# Antibody substitutions against a DUF4919 domain-containing protein from Flavobacteriales

Target (residues unprefixed): MDKSNSQEIIKITKQILSIDYTDMLAHKILRQTYKIIGDTENEAKYKTIQFGLLNSIVKKGDGKTCATAWPIIQIEEEYFILKMLDVKLQKQSIDNKGGLCDKMDVKTENGDQKTYYFETSRVFEGYKKLGIK

Starting antibody Fv (heavy chain H:, light chain L:, each numbered sequentially): VH: EVQLQESGPSLVKPSQTLSLTCSVTGDSDYYDDTSWIRKFPGNKLEYMGYINYRGYTYYHPSLKSRISITRDTSKNQYYLQLNSVTTEDTATYYCARDYGKYWGQGTSVTVSS VL: DIVLTQSPATLSVTPGDSVSLSCRASQSIDILLHWYQQKSHESPRLLIKYTPFQSSGIPSRFSGSGSGTDFTLSINSVETEDFGMYFCQQDLKPPPTFGGGTKLEIK

Backbone model:
């Protein structure tokens, strides 16, 4: 039952990747699904791709201003990066001054307040191509 | 804050079964794996295995014939059993969660006659 | 199993020095490498995850770099609290494996 359900998830998720192989959420889903069914070779494959995509984003800026914002193609990438930084989202807003940016006000585990910026223009371009408002 | 505490015997005789408990308290992620790691005399660390949030287990190949990792999610406790121990199983045993961010304090186990 | 080789085995330094600890993998692990500190009679403490990412609460003087098979933990201006053992760990292929450690000690 669980293995049959997992095989259907794998099939559907691979169809998504056939359209957009840079889809980080799809690679995350495959990694986690292969982990659940004990397929360590495929788990490692999609883990490598997921974290490679993460690294490609964080290399492109420091996230401290909209001008140096991390460029994303998928909203889920923002939340994944915040989790990797060990921070808790407090407030999300939009900053249009330097481009299309999500402004993420966060709190560290020490209680410090910080702000990170994500550049979102490619996310909205994707929405337009799919007809999503 | 997540806290982990290992408990169990500090002395086990050869050929017996080592049984340890990891008690998890605090605000922990339901989806985390719980891992068992041991540190031998001489500072060598060995990853023994894990149990995921659905109860699926992974075991180090060298241990797979004699290791069992189980859980009681209602108690938020995780269990290690290691059968047929020898003096080479003498180590400090740790449980860990959140991919190594949270570790218990460890429990020292000596296997001796 | 993926073997991690750490060098040097021991580093003797004076507080204030900057140091680099090496970890080499027997095969590519991309960026899936973590660094731990373990002081006497303590549990391991996660310093760096997935090569460049600091764990929560870790001082900024600790940084990680590398990819593939060669990785470095850098400590800028060592403090007296930094002395102890440092271990790398790969997280690409099960079983996760640890390096043999580098002891950072006072000169």
């Amino acid at each position: 039952m669980d293995k049959s359900n997992s095989q259907e998830i794998i099939k559907i998720t691979k169809q998504i990747l056939s359209i957009d192989y840079t889809d980080m959420l799809a690679h995350k889903i495959l990694r986690q699904t292969y982990k659940i069914i004990g397929d360590t070779e495929n788990e490692a494959k999609y883990k490598t791709i997921q974290f490679g995509l993460l690294n490609s984003i964080v290399k492109k800026g420091d996230g401290k201003t909209c001008a140096t914002a991390w460029p994303i193609i998928q909203i889920e990438e923002e939340y994944f990066i915040l989790k990797m930084l060990d921070v808790k989202l407090q407030k999300q807003s939009i900053d249009n001054k330097g481009g299309l940016c999500d402004k993420m006000d966060v709190k560290t585990e020490n209680g410090d307040q910080k702000t990170y910026y994500f550049e979102t223009s490619r996310v909205f371009e994707g929405y337009k191509k799919l007809g999503i408002k | 804050e997540v806290q982990l505490q290992e408990s169990g015997p500090s002395l086990v005789k050869p050929s017996q079964t080592l049984s340890l408990t990891c008690s998890v308290t605090g605000d922990s992620d339901y989806y985390d794996d719980t891992s068992w790691i041991r540190k031998f005399p001489g500072n060598k660390l060995e990853y023994m295995g894990y149990i995921n949030y659905r109860g699926y287990t992974y075991y180090h190949p060298s241990l797979k014939s004699r290791i069992s990792i189980t859980r009681d999610t209602s108690k938020n406790q995780y269990y290690l059993q290691l059968n047929s121990v020898t003096t080479e199983d003498t180590a400090t045993y740790y449980c860990a969660r959140d991919y190594g961010k949270y570790w218990g304090q460890g429990t020292s186990v000596t296997v001796s006659s | 199993d993926i073997v991690l080789t750490q060098s040097p085995a021991t580093l003797s330094v004076t507080p204030g020095d900057s140091v680099s600890l090496s970890c080499r993998a027997s095969q590519s692990i991309d960026i899936l490498l973590h660094w731990y500190q373990q002081k006497s009679h303590e549990s391991p403490r996660l310093l760096i995850k997935y090569t460049p990412f600091q764990s929560s609460g870790i001082p900024s003087r600790f940084s990680g770099s590398g990819s593939g098979t060669d990785f470095t933990l850098s400590i800028n201006s060592v403090e007296t609290e930094d002395f102890g053992m440092y271990f790398c760990q790969q997280d690409l292929k099960p079983p996760p494996t640890f390096g043999g450690g580098t002891k950072l000690e006072i000169k």

All structures and binding effects here are computed, not measured.

## The light chain around the target's Phe51

Is L:L32R + L:F53Y predicted to weaken or strengthen binding? Weaken it greatly. In the starting baseline, L:Leu32 (CDR-L1) rests against Lys47 and Phe51, and L:Phe53 (CDR-L2) against Leu54 and Val58. The variant cannot be placed reliably, but arginine beside Lys47 or a hydroxyl among nonpolar residues could be costly.

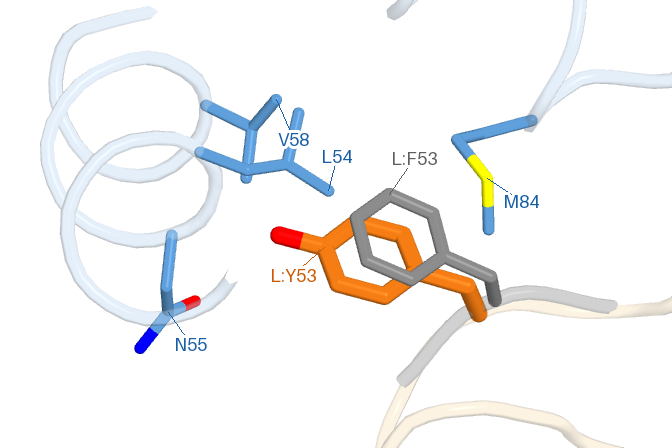
L:F53Y, laid onto the baseline pose near Leu54 and Val58, with the old side chain gray, the new orange and target residues blue. Only one of the repeated predictions is pictured each time, with dashes for its possible hydrogen bonds; the text counts only contacts that most of the models share.

True or false: L:D30L + L:F53V + L:S55Y should bind about as well as the baseline? False; it should bind far worse. L:Asp30 lies against Thr48, and L:Ser55 grazes Asp86. The new pose is uncertain, though valine may underfill the space by Leu54 and tyrosine may crowd Asp86.

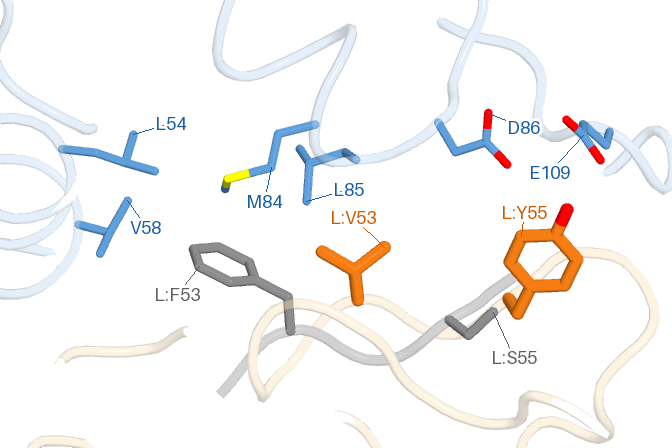
L:F53V and L:S55Y near Leu54, Val58 and Asp86.

Does H:Y30I + L:L32F compromise predicted binding? Yes, severely, and no dependable pose emerges. H:Tyr30 (CDR-H1) has no steady contact to lose, so suspicion falls on L:Phe32, whose rigid ring may not fit against Lys47 and Phe51.

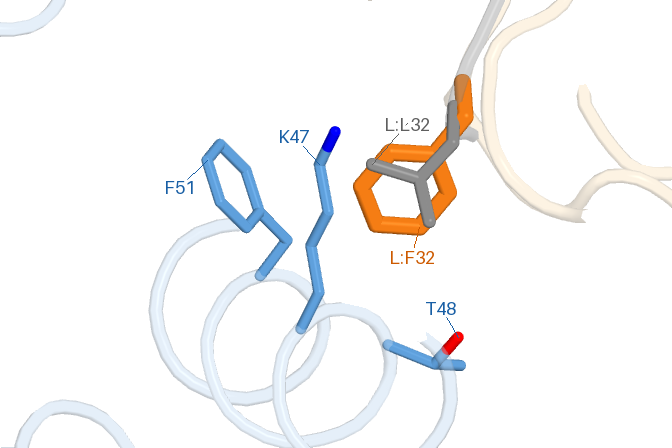
L:L32F beside Lys47, Thr48 and Phe51.

## CDR-H2 and the CDR3 loops

Might H:Y56T + L:K93L be expected to bind more poorly? No; it should bind better, and becomes the baseline. In CDR-H2, tyrosine only brushes Ile36, whereas the compact H:Thr56 hydrogen-bonds to its backbone. In CDR-L3, leucine skims Ala44 as lysine did, but without a charge. Either substitution could contribute.

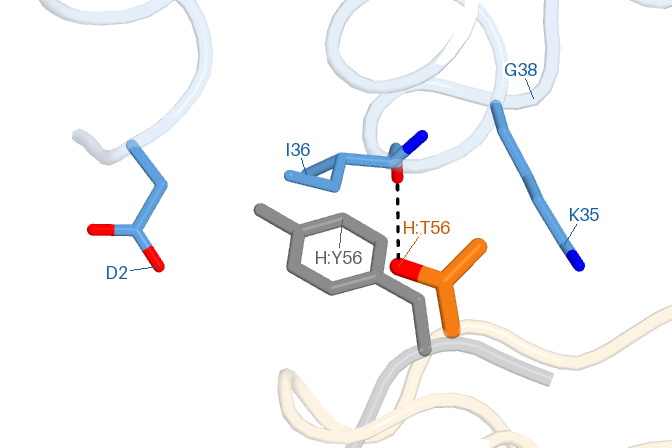
H:Y56T near Lys35 and Ile36.

Does H:Y99E + L:I31M + L:P96Y weaken or strengthen the modelled association? It strengthens it, and all three are kept. H:Glu99 (CDR-H3) replaces a glancing contact with Lys35 by a salt bridge to Arg31, a plausible source of the gain. L:Met31 keeps Asn55 but loses Phe51, and L:Tyr96 grazes Glu43, where proline had no steady contact. L:Leu93 settles against Ala44, while H:Tyr50 leaves Lys35.

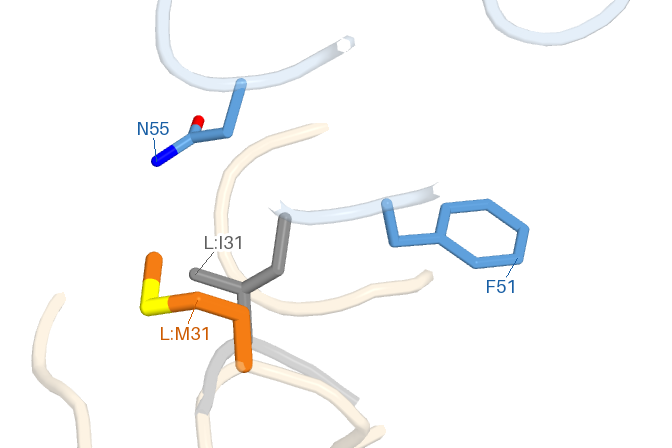
L:I31M beside Phe51 and Asn55.

## CDR-L2 and neighbouring contacts

True or false: L:P52F + L:L92M and the baseline should bind about equally? False; the variant should bind worse. L:Phe52 merely brushes Asn55, where proline made no steady contact. L:Met92 trades leucine's packing against Ala44 for light touches on Ala44 and Thr48, and L:Leu93 also slips off Ala44. Looser CDR-L3 packing may matter, although H:Tyr50 regains Lys35.

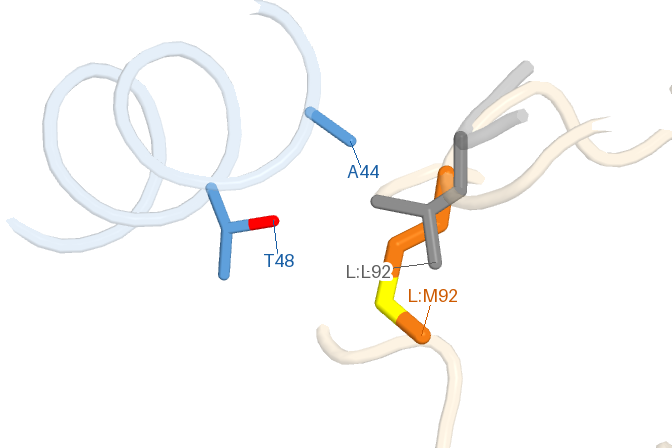
L:L92M near Ala44 and Thr48.

Does L:Y50N + L:S55D compromise predicted binding? Yes, heavily. L:Tyr50 spans Phe51 and Met84, but the smaller, polar asparagine holds only Phe51. L:Asp55 puts a negative charge near Asp86, which probably repels it. The H:Glu99 bridge to Arg31 and the L:Lys49 hydrogen bond to the Met84 backbone also disappear.

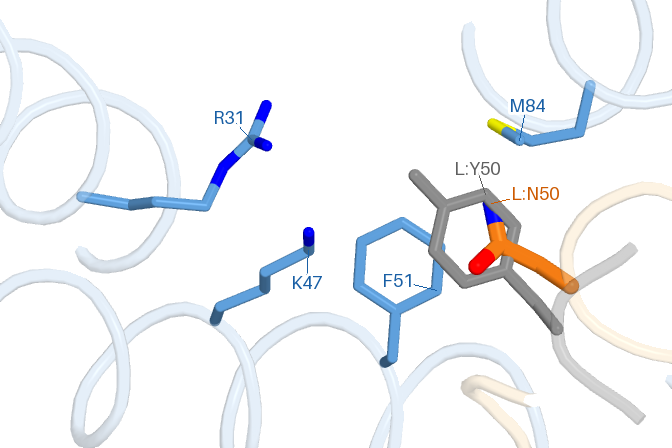
L:Y50N among Arg31, Lys47, Phe51 and Met84.

Should H:N52D + L:P52R bind more poorly? Yes, poorer binding is expected. L:Arg52 gains a hydrogen bond to Asn55, and H:Asp98 a salt bridge to Lys83. However, H:Asp52 loses asparagine's faint contacts with Lys35 and Ile36, and H:Thr56 loses its bond to the Ile36 backbone. The disturbance to CDR-H2 may outweigh the gains.

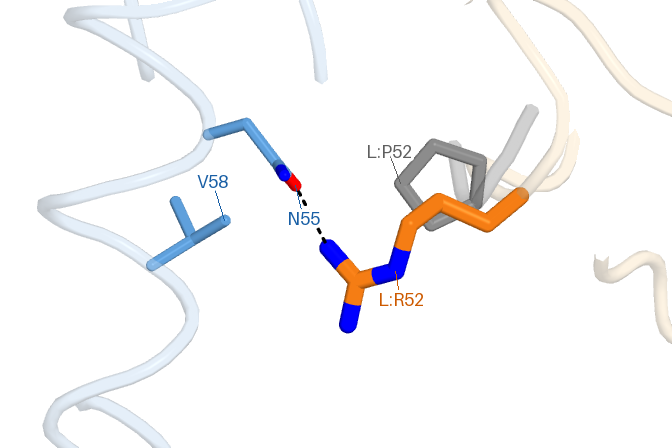
L:P52R near Asn55 and Val58.

Is L:D30Q + L:Y50V predicted to weaken or strengthen binding? Weaken it. L:Gln30 still meets Thr48, and L:Val50 still reaches Phe51 and Met84. Yet L:Lys49 lets go of Met84, and H:Glu99 of Arg31. Similar losses accompanied L:Asn50, suggesting that the tyrosine ring helps position the surrounding contacts.

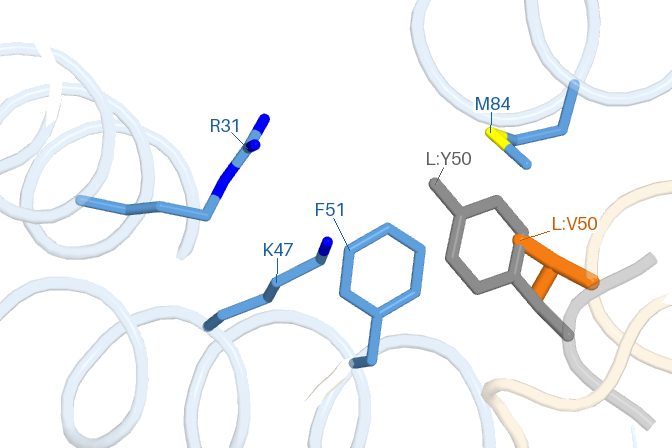
L:Y50V among Arg31, Lys47, Phe51 and Met84.

## The heavy chain around the target's Lys35

True or false: H:N52R + L:S55N should roughly match the baseline? False; it should bind far worse. Unlike the lightly touching asparagine, H:Arg52 presses against Lys35 and hydrogen-bonds to its backbone, but brings two positive charges together, a likely penalty. L:Asn55 grazes Asp86 as serine did. H:Thr56 loses its bond to Ile36, and L:Lys49 its packing against Met84.

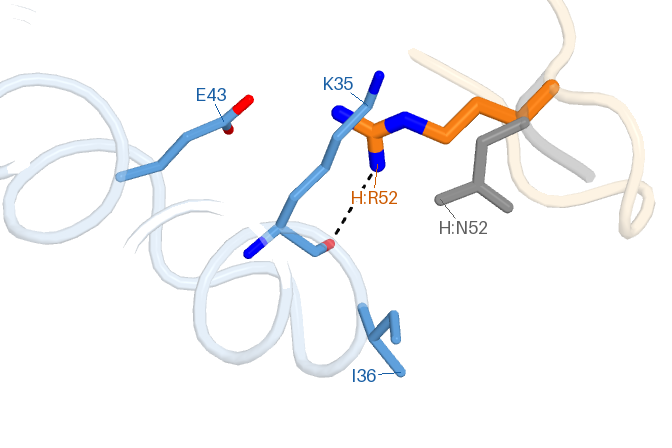
H:N52R near Lys35, Ile36 and Glu43.

Does H:N52T + L:D91A compromise predicted binding? No, it improves it, giving a new baseline. Small, neutral H:Thr52 fits against Lys35, and H:Tyr50 rejoins it there. L:Ala91 gives up aspartate's salt bridge to Lys47 but keeps the backbone hydrogen bond, while L:Tyr50 now lies against that lysine. Packing along both lysines may compensate for the lost bridge and for L:Leu93 leaving Ala44.

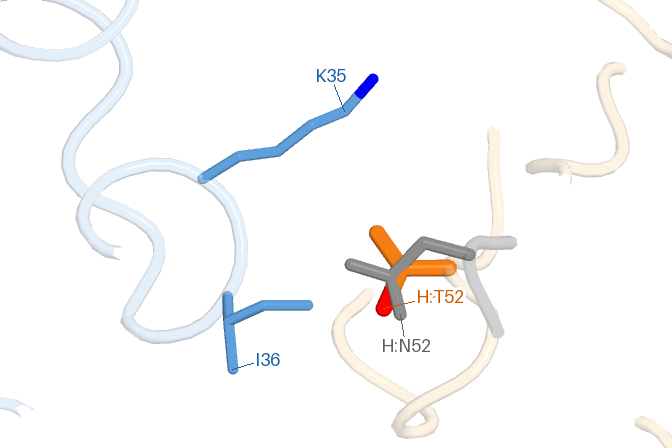
H:N52T beside Lys35 and Ile36.

Might H:D33F + H:E99D + L:F53E be expected to bind more poorly? Yes, much more poorly, with no trustworthy pose. Phenylalanine cannot reproduce the salt bridge from H:Asp33 (CDR-H1) to Lys35, and the shorter H:Asp99 may not reach Arg31. Glutamate puts a charge where L:Phe53 now covers nonpolar Val58 and Met84. Any of these could be responsible.

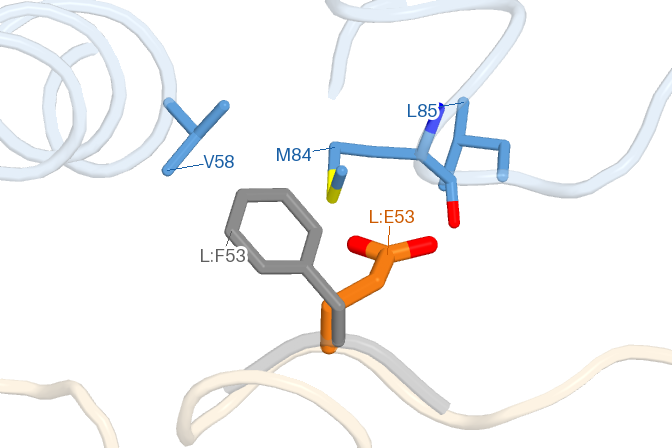
L:F53E, laid onto the baseline pose near Val58, Met84 and Leu85.

Does H:T52Y + L:K49F weaken or strengthen the modelled association? It weakens it. H:Tyr52 reaches Ile36 as well as Lys35, but H:Tyr53 loses Ile36. In the framework, L:Phe49 stays against Met84 but cannot make lysine's hydrogen bond to that backbone or its salt bridge to Asp86. L:Ser56 also loses its hydrogen bonds to Asp86 and Glu109, so this acidic patch probably suffers most.

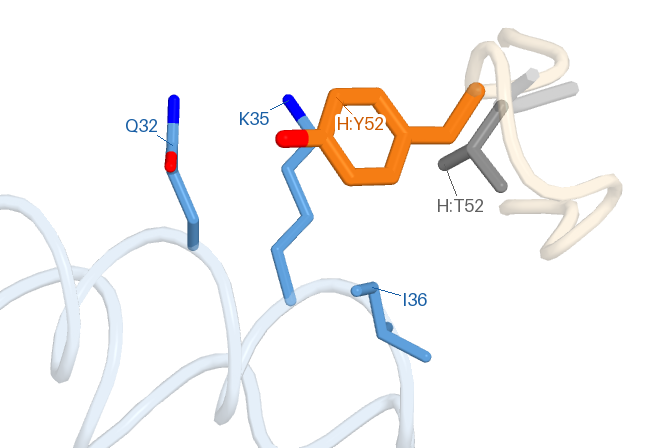
H:T52Y near Gln32, Lys35 and Ile36.

## The light chain along the target's helices

True or false: L:Y50L + L:F53Q should bind about as well as the baseline? False; it should bind far worse. L:Leu50 retains Phe51 and Met84 but loses Lys47. Polar L:Gln53 only skims Val58 and Leu85, where phenylalanine lay firmly against Val58 and Met84. Hydrogen bonds from L:Lys49 and L:Ser56 also break, suggesting that the rings support this whole region.

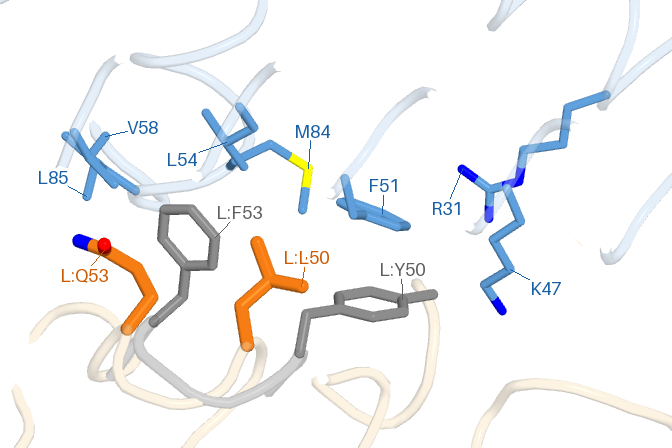
L:Y50L and L:F53Q near Lys47, Phe51, Val58 and Met84.

Does L:P52M + L:L92V compromise predicted binding? No, it improves it, and both join the baseline. L:Met52 adds light contact with Asn55 and Val58, which proline lacked. L:Val92 only brushes Ala44 and Thr48, much as methionine did in an unfavorable design, and L:Lys49 loses its hydrogen bond to Met84. These contacts do not explain the gain.

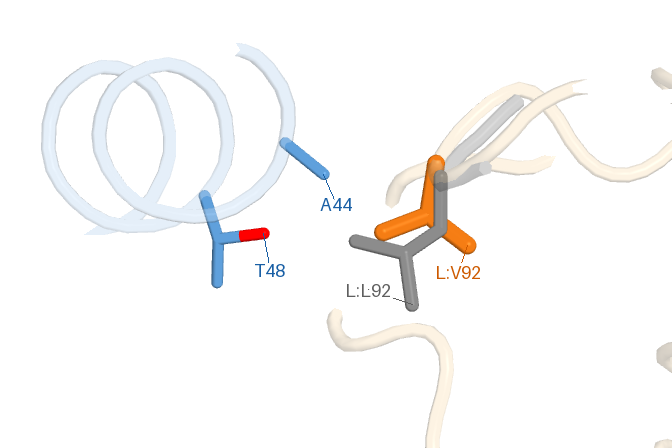
L:L92V near Ala44 and Thr48.

Should H:Y53G + L:F53L + L:P94I bind more poorly? Yes, far poorer binding is expected. Glycine removes the H:Tyr53 ring from Ile36, while H:Thr56 loses Ile36 and H:Tyr50 loses Lys35, so CDR-H2 may be loosening. L:Leu53 contacts Leu54 and Val58 rather than Leu54 and Met84. L:Ile94 meets Thr40 as proline did.

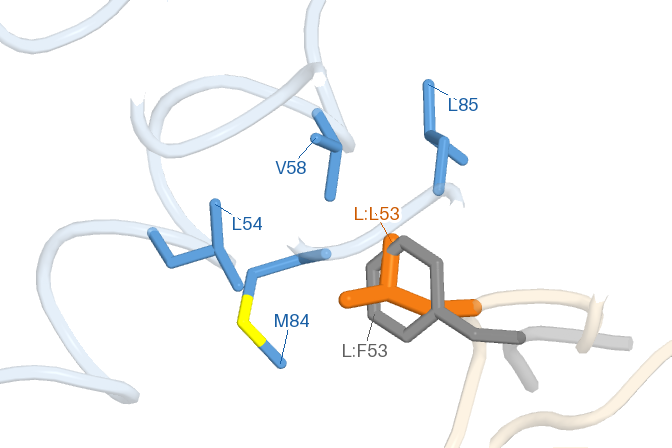
L:F53L among Leu54, Val58, Met84 and Leu85.

Is H:Y50T + L:L32A predicted to weaken or strengthen binding? Weaken it sharply, leaving the pose unresolved. H:Tyr50 lies along Lys35, and L:Leu32 against Lys47, Thr48 and Phe51. Both replacements are smaller and probably leave gaps.

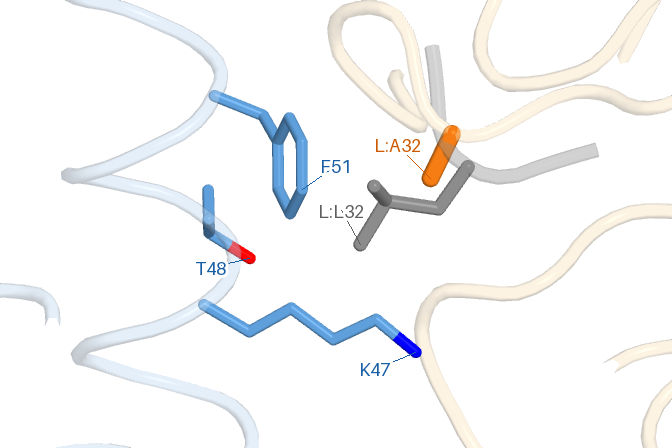
L:L32A beside Lys47, Thr48 and Phe51.

## The whole interface

The best design carries H:N52T + H:Y56T + H:Y99E + L:I31M + L:P52M + L:D91A + L:L92V + L:K93L + L:P96Y. It has a confidently modelled interface and is predicted to bind far better than the start.

Its sequence is: VH: EVQLQESGPSLVKPSQTLSLTCSVTGDSDYYDDTSWIRKFPGNKLEYMGYITYRGTTYYHPSLKSRISITRDTSKNQYYLQLNSVTTEDTATYYCARDEGKYWGQGTSVTVSS VL: DIVLTQSPATLSVTPGDSVSLSCRASQSIDMLLHWYQQKSHESPRLLIKYTMFQSSGIPSRFSGSGSGTDFTLSINSVETEDFGMYFCQQAVLPPYTFGGGTKLEIK

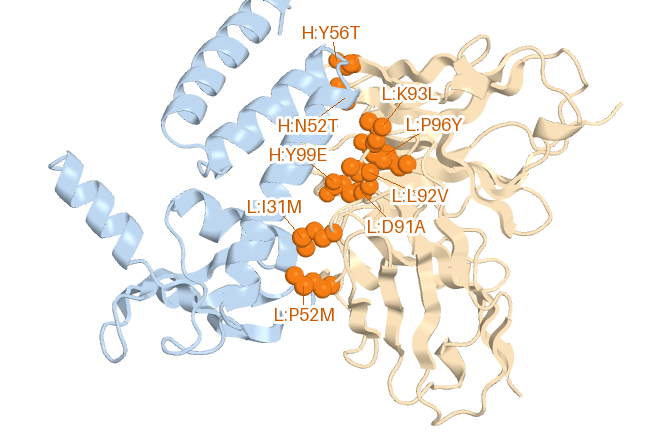
The final complex, with the target pale blue, the binder pale orange and side chains that differ from the start as orange spheres.

Because substitutions always came in groups, each position's preference is an inference. On the light chain, the predictions favor nonpolar cover for Phe51, Leu54 and Met84, supplied by L:Leu32 and the rings of L:Tyr50 and L:Phe53. Every design replacing one of these fares worse. Modest nonpolar residues in CDR-L3 suit the stretch from Thr40 to Lys47.

Around Lys35 and Ile36, the predictions favor small, neutral threonines at H:52 and H:56 alongside H:Tyr50 and H:Tyr53. Charges work best in complementary pairs: H:Asp33 with Lys35, H:Glu99 with Arg31 and Lys47, L:Lys49 with Asp86, and H:Lys101 with Asp86 and Glu109, where L:Ser56 adds hydrogen bonds.

The predictions argue against positive charge beside Lys35, negative charge beside Asp86, replacing L:Ser55 with anything larger, and shrinking the aromatic residues that line the interface.